The binder, an antibody Fv, covered a mostly helical face of a phage portal protein, where a tryptophan and small neighbouring residues lay among glutamates and bordering loops.

Target sequence: MVSGLKAFLKQNKKGEETKDVLLPSFEEPVKIRVLSAREADLINDRCFVNKPGRNGRQERVFDGVKYNREICIASIVVPDLNDKELQDSYGTMGASELFGTMFNWGESALILEAVTELSGINQTFQDKVDEAKN

Starting Fv: VH: QITLKESGPTLVKPTQTLTLTCTVSGFSVSDHEVNWIRQPPGKALEWLGVIFPIGLKFYNAAFMSRLTITKDNSKNQVVLTMNNMDPVDTATYYCARLDLVKDDEEFAYWGQGTLVTVSS VL: DIQMTQSPSSLSASVGDRVTITCKASQDIYKHLAWYQQKPGKAPKLLIYDASSRATGVPDRFSGSGYGTDFTFTISSLQPEDIATYFCQQEREPSLTFGQGTKLEIK

In silico complex, binder last:
Amino acid sequence: MVSGLKAFLKQNKKGEETKDVLLPSFEEPVKIRVLSAREADLINDRCFVNKPGRNGRQERVFDGVKYNREICIASIVVPDLNDKELQDSYGTMGASELFGTMFNWGESALILEAVTELSGINQTFQDKVDEAKN
Amino acid sequence: QITLKESGPTLVKPTQTLTLTCTVSGFSVSDHEVNWIRQPPGKALEWLGVIFPIGLKFYNAAFMSRLTITKDNSKNQVVLTMNNMDPVDTATYYCARLDLVKDDEEFAYWGQGTLVTVSS
Amino acid sequence: DIQMTQSPSSLSASVGDRVTITCKASQDIYKHLAWYQQKPGKAPKLLIYDASSRATGVPDRFSGSGYGTDFTFTISSLQPEDIATYFCQQEREPSLTFGQGTKLEIK
């Protein structure tokens, strides 16, 4: 057993965790991986959009729907959303269109729940949703 | 046979809190989502929110500050609570399973609806 | 929210006529559109899901088409029992939203 600072070296970090998500529409589960804190932060940062404020100044607004979609897309390792044959079978181009077409909203919500639980971002995600209530 | 039935008061005074219960038969609320939708007289349907099997919830942003959706898996019930009712909230309230997570085919199961009138 | 705009708001047709109703989404909803029938005093009934798939037990005179933002609902030969209001609904993202409805009457 390594101890102290050496226990935290990259080569001593445990392997990436995955989880299977069973969806009734598919015979095989969707497989998701853990997103790092860095990956989640980068996705978060690009989900702010500029919109005109009430006084004409630009205002940064968080796009939670886009965030949820991008978190799911980034976490899915099976199926490969970049696979050309898969994209063609749904008549789509690119991972984002494929995700939106092959999964209905209810399925994407189950994937999202699994991703947020697996990656430990569940509290922060729910806090962003609940902020709209307040 | 799959059924959903809304129950609760049919008359509510302004500022009061509305509580409606959806009692489900033929499936478990631990297995399928339940939505709340309303329809003001002569107007379009308005989706209010949904609770998924594992408890994940989504609300219509226009009503979010006044809405709470909860469920009791053991009673097979879903409860809508809506605060600070106003005469404009007069509507028929439905609970529905829209099969947002579907297997090859979509089904939609709606309760019969309950008219809630908000007036003095 | 994604706004759903139906056209026309009302329609009068004869038995046997072909009826067409359109629905336009304010954003791309891919195929995630449903069509409902609602008769007075009744809950809505699902007719079409995923833009073009008929729900179980729905007569084949009812059909739908479209992808993206522009969708069409068709009754190929109108029957007397088809008097109702028809709604589109998007299921791509919350809030789930409905068209304002098209009231269909028989001449």

All structures here were computed, and the effect of each change was inferred from a predicted interface, not measured. Binder residues carry H: or L: for the heavy or light chain and are numbered sequentially along each; target residues have no prefix. Each mutant was made from the best design so far, called the parent.

At the start, H:W47, H:V50, H:F52, H:F58, H:L100, L:P94 and L:L96 surrounded W105. CDR-H3 also reached the loop at P24, and CDR-L1 lay against E97, G100 and N104.

## Mutant 1

After H:F52Y/L:R92L, the binder showed a loss in predicted affinity relative to the parent. H:F52, in CDR-H2, had rested against W105, G106 and A109, a nonpolar patch that may have had little use for an added hydroxyl. Replacing L:R92 in CDR-L3 removed a positive charge near R69, ordinarily a relief. The mutant could not be placed reliably on the target, so neither idea could be checked.

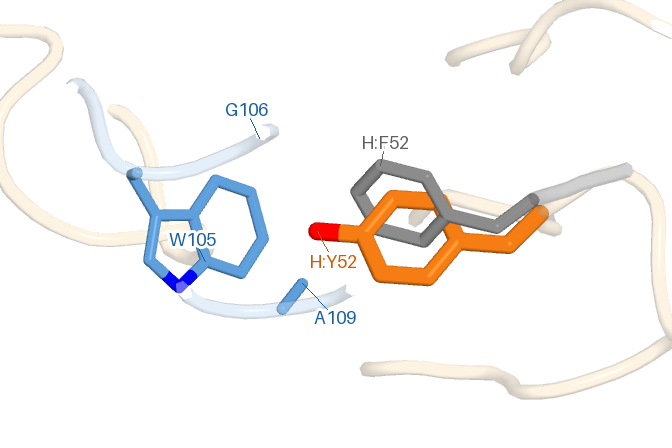
H:F52Y laid onto the parent's pose near W105, G106 and A109, with the old side chain gray, the new one orange and target residues blue. Throughout, dashed lines are the polar contacts of just the one model drawn; the text goes by what most predictions agree on, which may be fewer bonds.

## Mutant 2

H:D103M/L:Y30H appeared to compromise modelled binding. H:D103 in CDR-H3 had touched P24, and L:Y30 in CDR-L1 had covered E97 and G100. Histidine's smaller ring may have covered that helix less well, but no dependable pose emerged to show it.

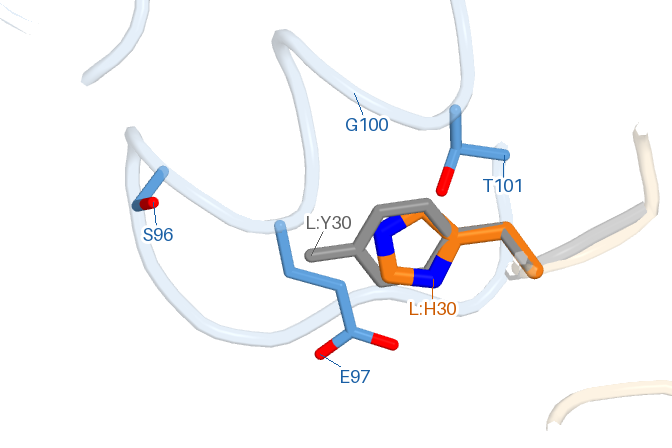
L:Y30H on the parent's pose, beside E97, G100 and T101.

## Mutant 3

Given H:F52I/H:L56R, binding was expected to diminish. Isoleucine kept H:52 hydrophobic but gave up the flat ring against W105. Arginine put a charge where H:L56, also in CDR-H2, had grazed A109, E113 and Q126. It might in principle have paired with E113, but the complex was too uncertain to reveal new contacts.

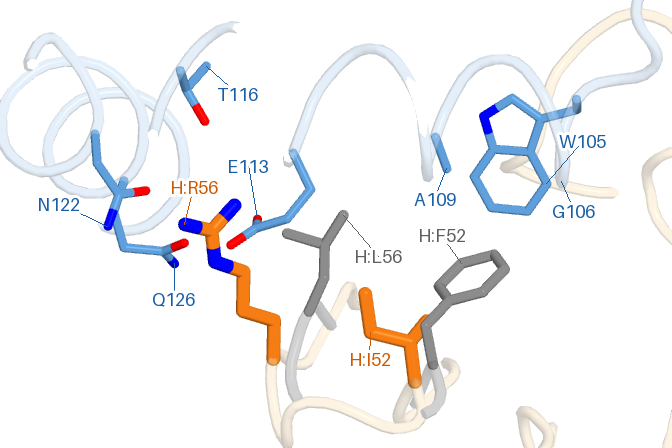
H:F52I/H:L56R on the parent's pose, near W105, A109, E113 and Q126.

## Mutant 4

With H:F52V/H:K102Q in place, the binder was predicted to hold the target more loosely. Valine offered much less surface to W105, G106 and A109. H:K102 in CDR-H3 had made a backbone hydrogen bond to S25, which glutamine could in principle keep. That made the missing ring a plausible cause, though the mutant had no trustworthy pose.

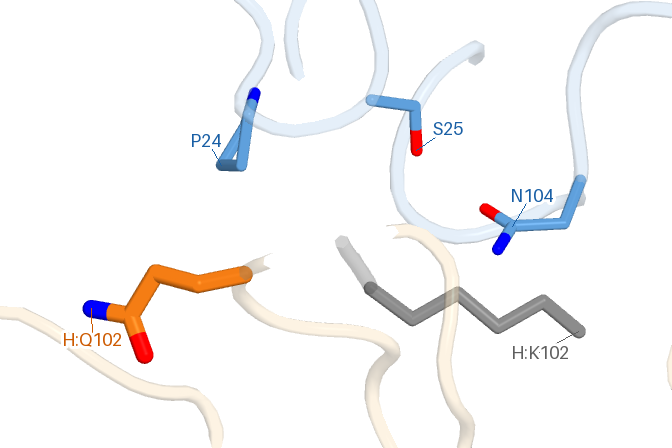
H:K102Q on the parent's pose, near P24, S25 and N104.

## Mutant 5

After H:F52P alone, computed affinity fell below the parent's, and the binding geometry was unresolved. Proline removed the ring that had met W105, G106 and A109, and it also restricted the loop backbone. Either could explain the loss, which fitted a preference for phenylalanine here.

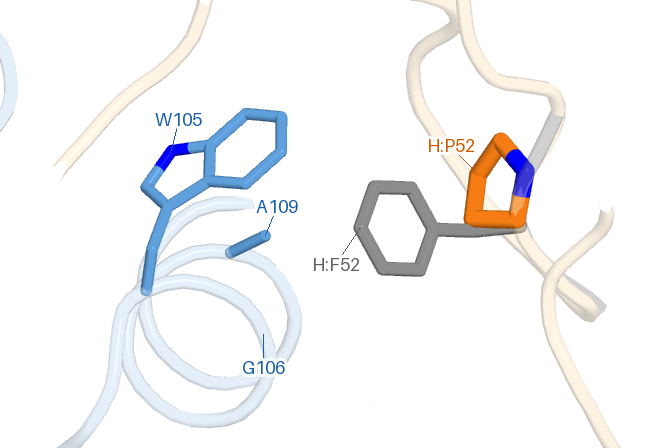
H:F52P on the parent's pose, facing W105, G106 and A109.

## Mutant 6

In the prediction, H:L100M/L:R92Y appeared to weaken binding. H:L100 in CDR-H3 had leaned on W105 and made backbone hydrogen bonds with N104 and G106. The more flexible methionine may have steadied this arrangement less well, although the mutant's placement was uncertain. Removing the L:R92 charge near R69 again came within a losing pair, leaving its own effect unknown.

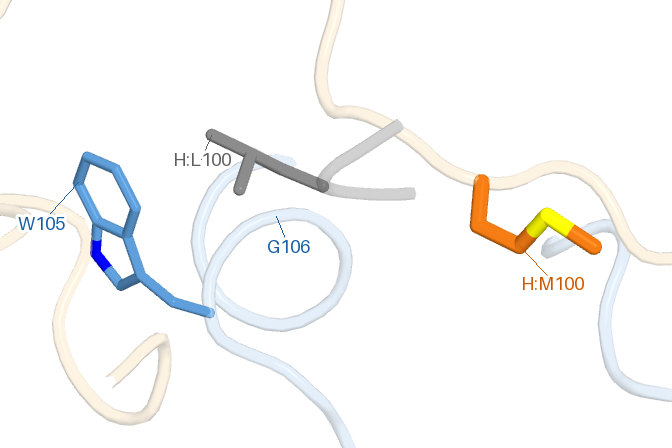
H:L100M on the parent's pose, next to W105 and G106.

## Mutant 7

Given L:E91R/L:L96I, weaker binding was expected. Both CDR-L3 positions had faced W105, L:L96 closely and L:E91 only marginally. One change reversed a charge and added bulk, while the other moved a hydrophobic branch nearer the backbone. Either might have disturbed the fit around the tryptophan; no reliable complex was available to distinguish them.

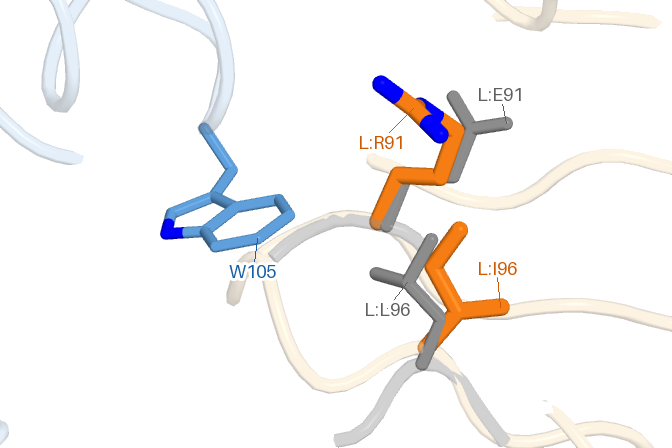
L:E91R/L:L96I on the parent's pose, around W105.

## Mutant 8

Once L:H32S/L:E91M was introduced, the modelled binder held the target less tightly. L:H32 in CDR-L1 had hydrogen-bonded to the G100 backbone and pressed against N104, and serine was probably too short to do both. Methionine removed the charge at L:91, on the fringe of W105. The new contacts could not be read with confidence.

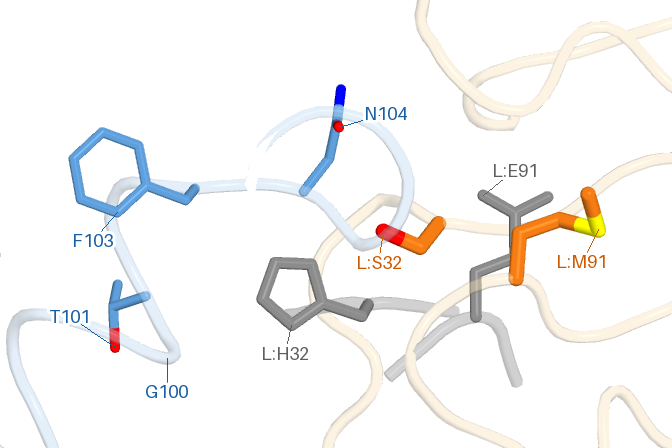
L:H32S/L:E91M near G100, T101, F103 and N104.

## Mutant 9

After H:L56E/H:Y59Q, predicted affinity dropped, and the starting design remained the parent. In CDR-H2, glutamate brought a negative charge near E113, while glutamine replaced a tyrosine that had lain along K133 and hydrogen-bonded to it. Repulsion and lost packing were both plausible, but without a settled pose they remained guesses.

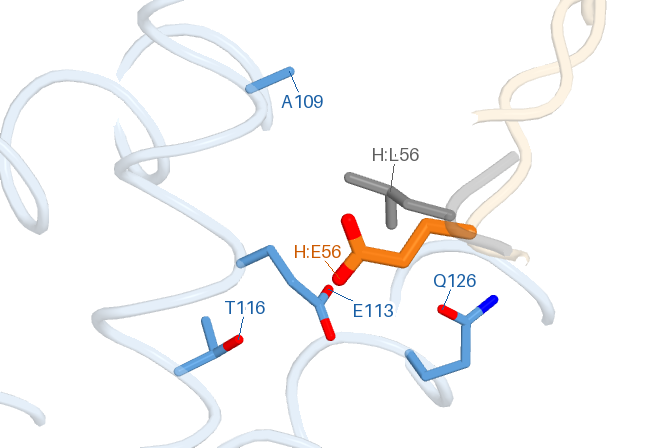
H:L56E on the parent's pose, near A109, E113 and Q126.

## Mutant 10

H:D99F/H:V101L appeared to boost predicted binding greatly, and this CDR-H3 mutant became the parent. H:D99 had made no lasting target contact, whereas phenylalanine settled against G106, where the absence of a side chain lets a ring approach the helix closely. H:V101 had contacted P24, G106 and L110; its replacement only brushed P24 in this structure.

The interface also shifted elsewhere. H:I54 and H:G55 gained backbone hydrogen bonds to E113, and H:I54 reached E117. The bonds from H:L100 to G106 and H:K102 to S25 disappeared, as did the packing of H:Y59 against K133. The gain may have reflected this broader reseating, and this mutant alone could not divide the credit between its changes.

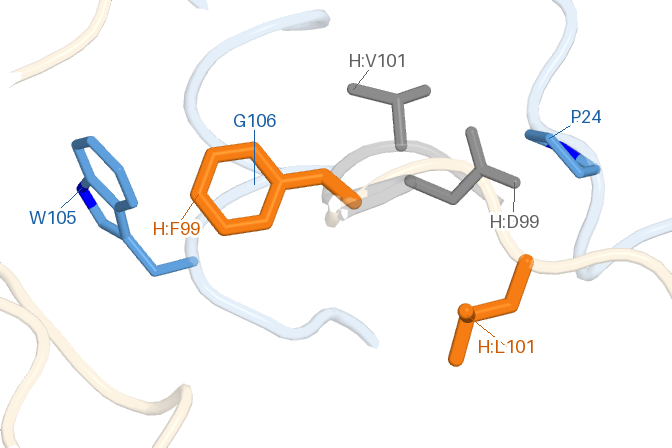
H:D99F/H:V101L near P24, W105 and G106, with the old binder laid onto the new pose.

## Mutant 11

Given H:I54L/H:L100H, binding was expected to improve, and both changes were carried forward. Leucine at H:54 in CDR-H2 kept the backbone hydrogen bond to E113 and the packing against E113 and E117. H:L100 had by then moved against P24, which histidine touched only lightly, and H:Y59 regained K133. Leucine's shape or a more polar H:100 may have helped, but the contacts did not clearly explain the gain.

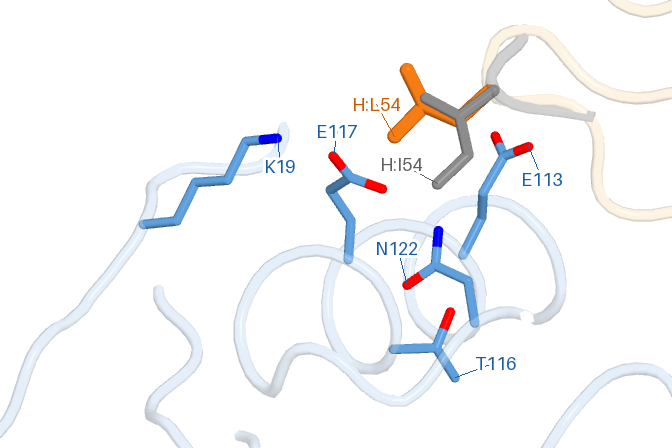
H:I54L beside E113, T116 and E117.

## Mutant 12

With H:F58P/H:Y59E, the binder was predicted to bind more loosely than the parent. H:F58 had skimmed N68, A109 and L112, and H:Y59 had rested on K133; neither replacement kept a steady contact. H:L56 gained A109 but lost F125, and framework residue H:M64 lost K133. Stripping adjacent aromatic rings probably left this end of CDR-H2 too little surface against the target.

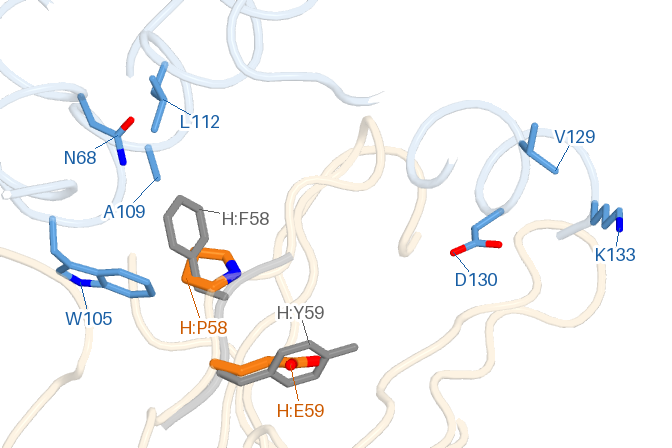
H:F58P/H:Y59E near N68, W105, A109, L112 and K133.

## Mutant 13

After L:E91Q, the binder showed a gain in predicted affinity and became the parent. Glutamate and glutamine made the same backbone-to-backbone hydrogen bond with W105. Elsewhere, H:F58 closed onto A109 and L112, and H:H100 onto P24. Glutamine has nearly glutamate's shape without its charge, so it may have been easier to bury beside the tryptophan.

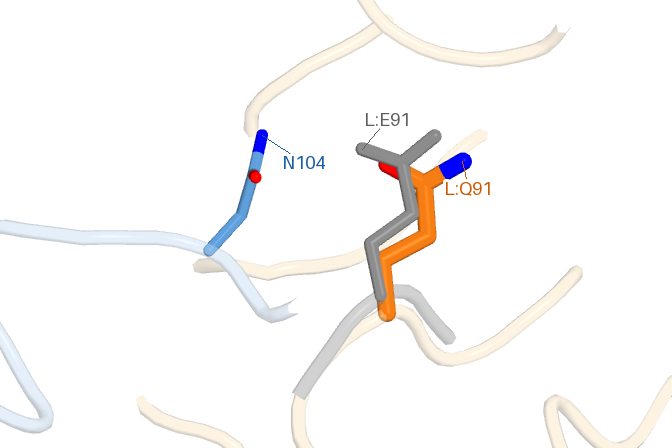
L:E91Q next to N104.

## Mutant 14

The reversion H:L101V appeared to compromise modelled binding severely. In the parent, H:L101 now lay against E107 and L110, whereas valine merely grazed P24. H:F58 lost A109 and L112, and H:H100 lost P24, although H:Y59 gained a backbone hydrogen bond to K133. This isolated leucine as important in this background, probably for its longer reach to the helix.

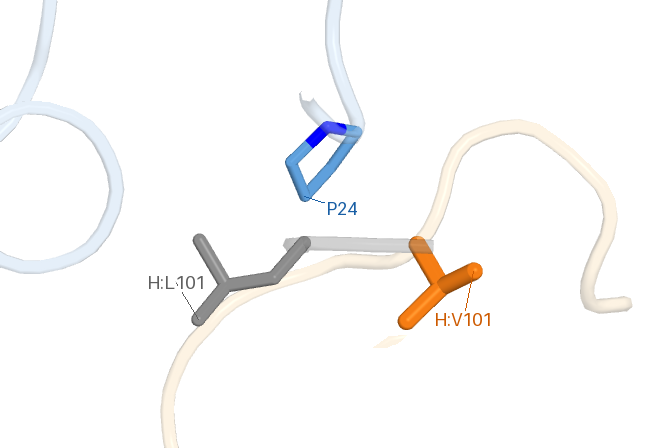
H:L101V near P24, with the old binder laid onto the new pose.

## Mutant 15

Given H:D103P, expected binding was essentially unaltered, and the parent was kept. Aspartate and proline each made only glancing contact with P24. This edge of CDR-H3 seemed to need neither the negative charge nor much backbone freedom.

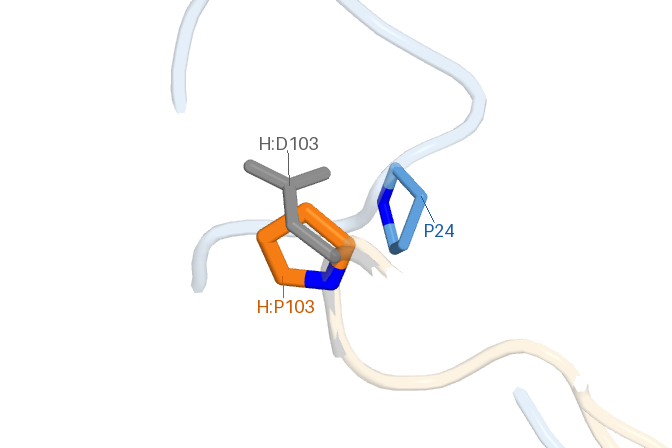
H:D103P beside P24.

## Mutant 16

Once L:L96K was introduced, the binder was predicted to hold the target far more loosely. Lysine still contacted W105, as leucine had, and H:W47 joined it there. However, H:F58 lost A109 and L112, and H:L101 lost E107. A charge in the hydrophobic pocket around W105 was probably costly to bury, even with the contact preserved.

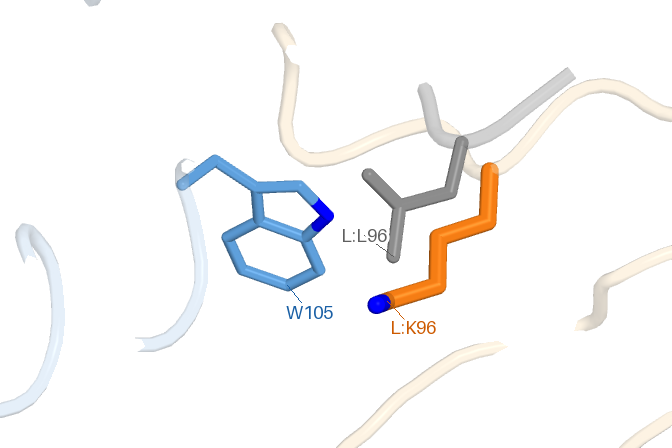
L:L96K against W105.

## Mutant 17

After H:D103V, predicted affinity was about level with the parent's, so the change was not kept. Valine sat more closely against P24 than aspartate had, with no evident benefit. Together with the proline result, this suggested that the side chain at H:103 contributed little.

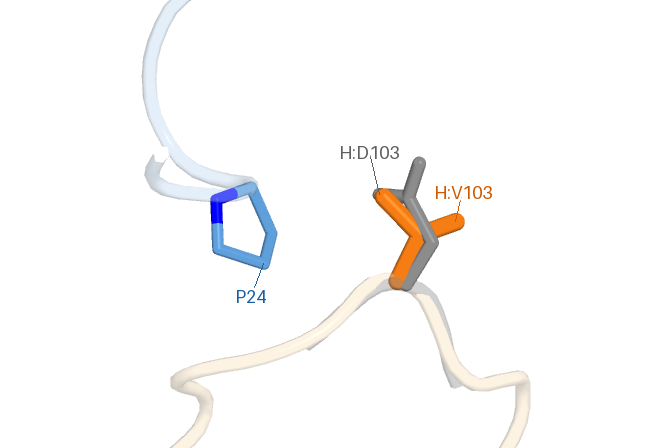
H:D103V next to P24.

## The final design and what the target favored

The best design was mutant 13, carrying H:I54L/H:D99F/H:L100H/H:V101L/L:E91Q. It was predicted to bind far better than the start, with a confidently modelled interface.

Final Fv: VH: QITLKESGPTLVKPTQTLTLTCTVSGFSVSDHEVNWIRQPPGKALEWLGVIFPLGLKFYNAAFMSRLTITKDNSKNQVVLTMNNMDPVDTATYYCARLFHLKDDEEFAYWGQGTLVTVSS VL: DIQMTQSPSSLSASVGDRVTITCKASQDIYKHLAWYQQKPGKAPKLLIYDASSRATGVPDRFSGSGYGTDFTFTISSLQPEDIATYFCQQQREPSLTFGQGTKLEIK

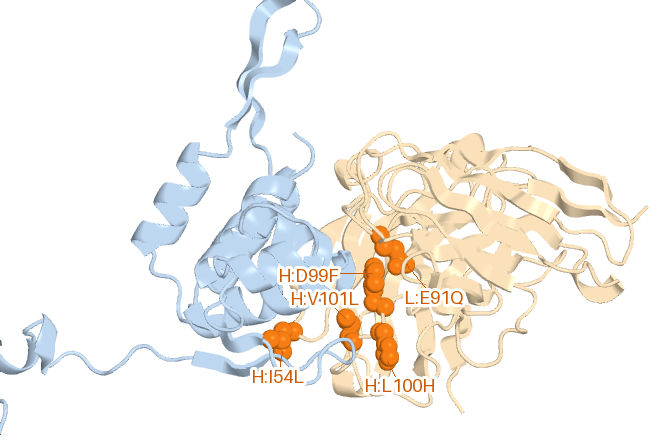
The whole final complex, with the target pale blue, the binder pale orange and side chains that differ from the start as orange spheres.

The predictions favored an uncharged, largely hydrophobic enclosure for W105, built from H:V50, H:F52, H:F58, H:F99, L:P94 and L:L96, with neutral L:Q91 bonding to its backbone. Phenylalanine rings covered the small G106 and A109, although H:F99 was never tested alone. At H:101, leucine was strongly preferred to valine and reached E107 and L110.

Around that core, the favored design met E113 with backbone hydrogen bonds from H:L54, H:G55 and H:L56, and Q126 with the backbone of H:K57. H:L56 also supplied nonpolar surface to L112 and F125. On the light-chain side, L:Y30 covered E97, G100 and T101, while L:H32 bonded to the backbones of G100 and F103.

H:103 tolerated proline or valine. The predictions argued most directly against lysine at L:96, valine at H:101, glutamate at L:91 and proline at H:52. Less directly, since the evidence came from paired changes, they favored retaining phenylalanine at H:52 and H:58, leucine at H:56, and the rings of H:Y59, L:Y30 and L:H32.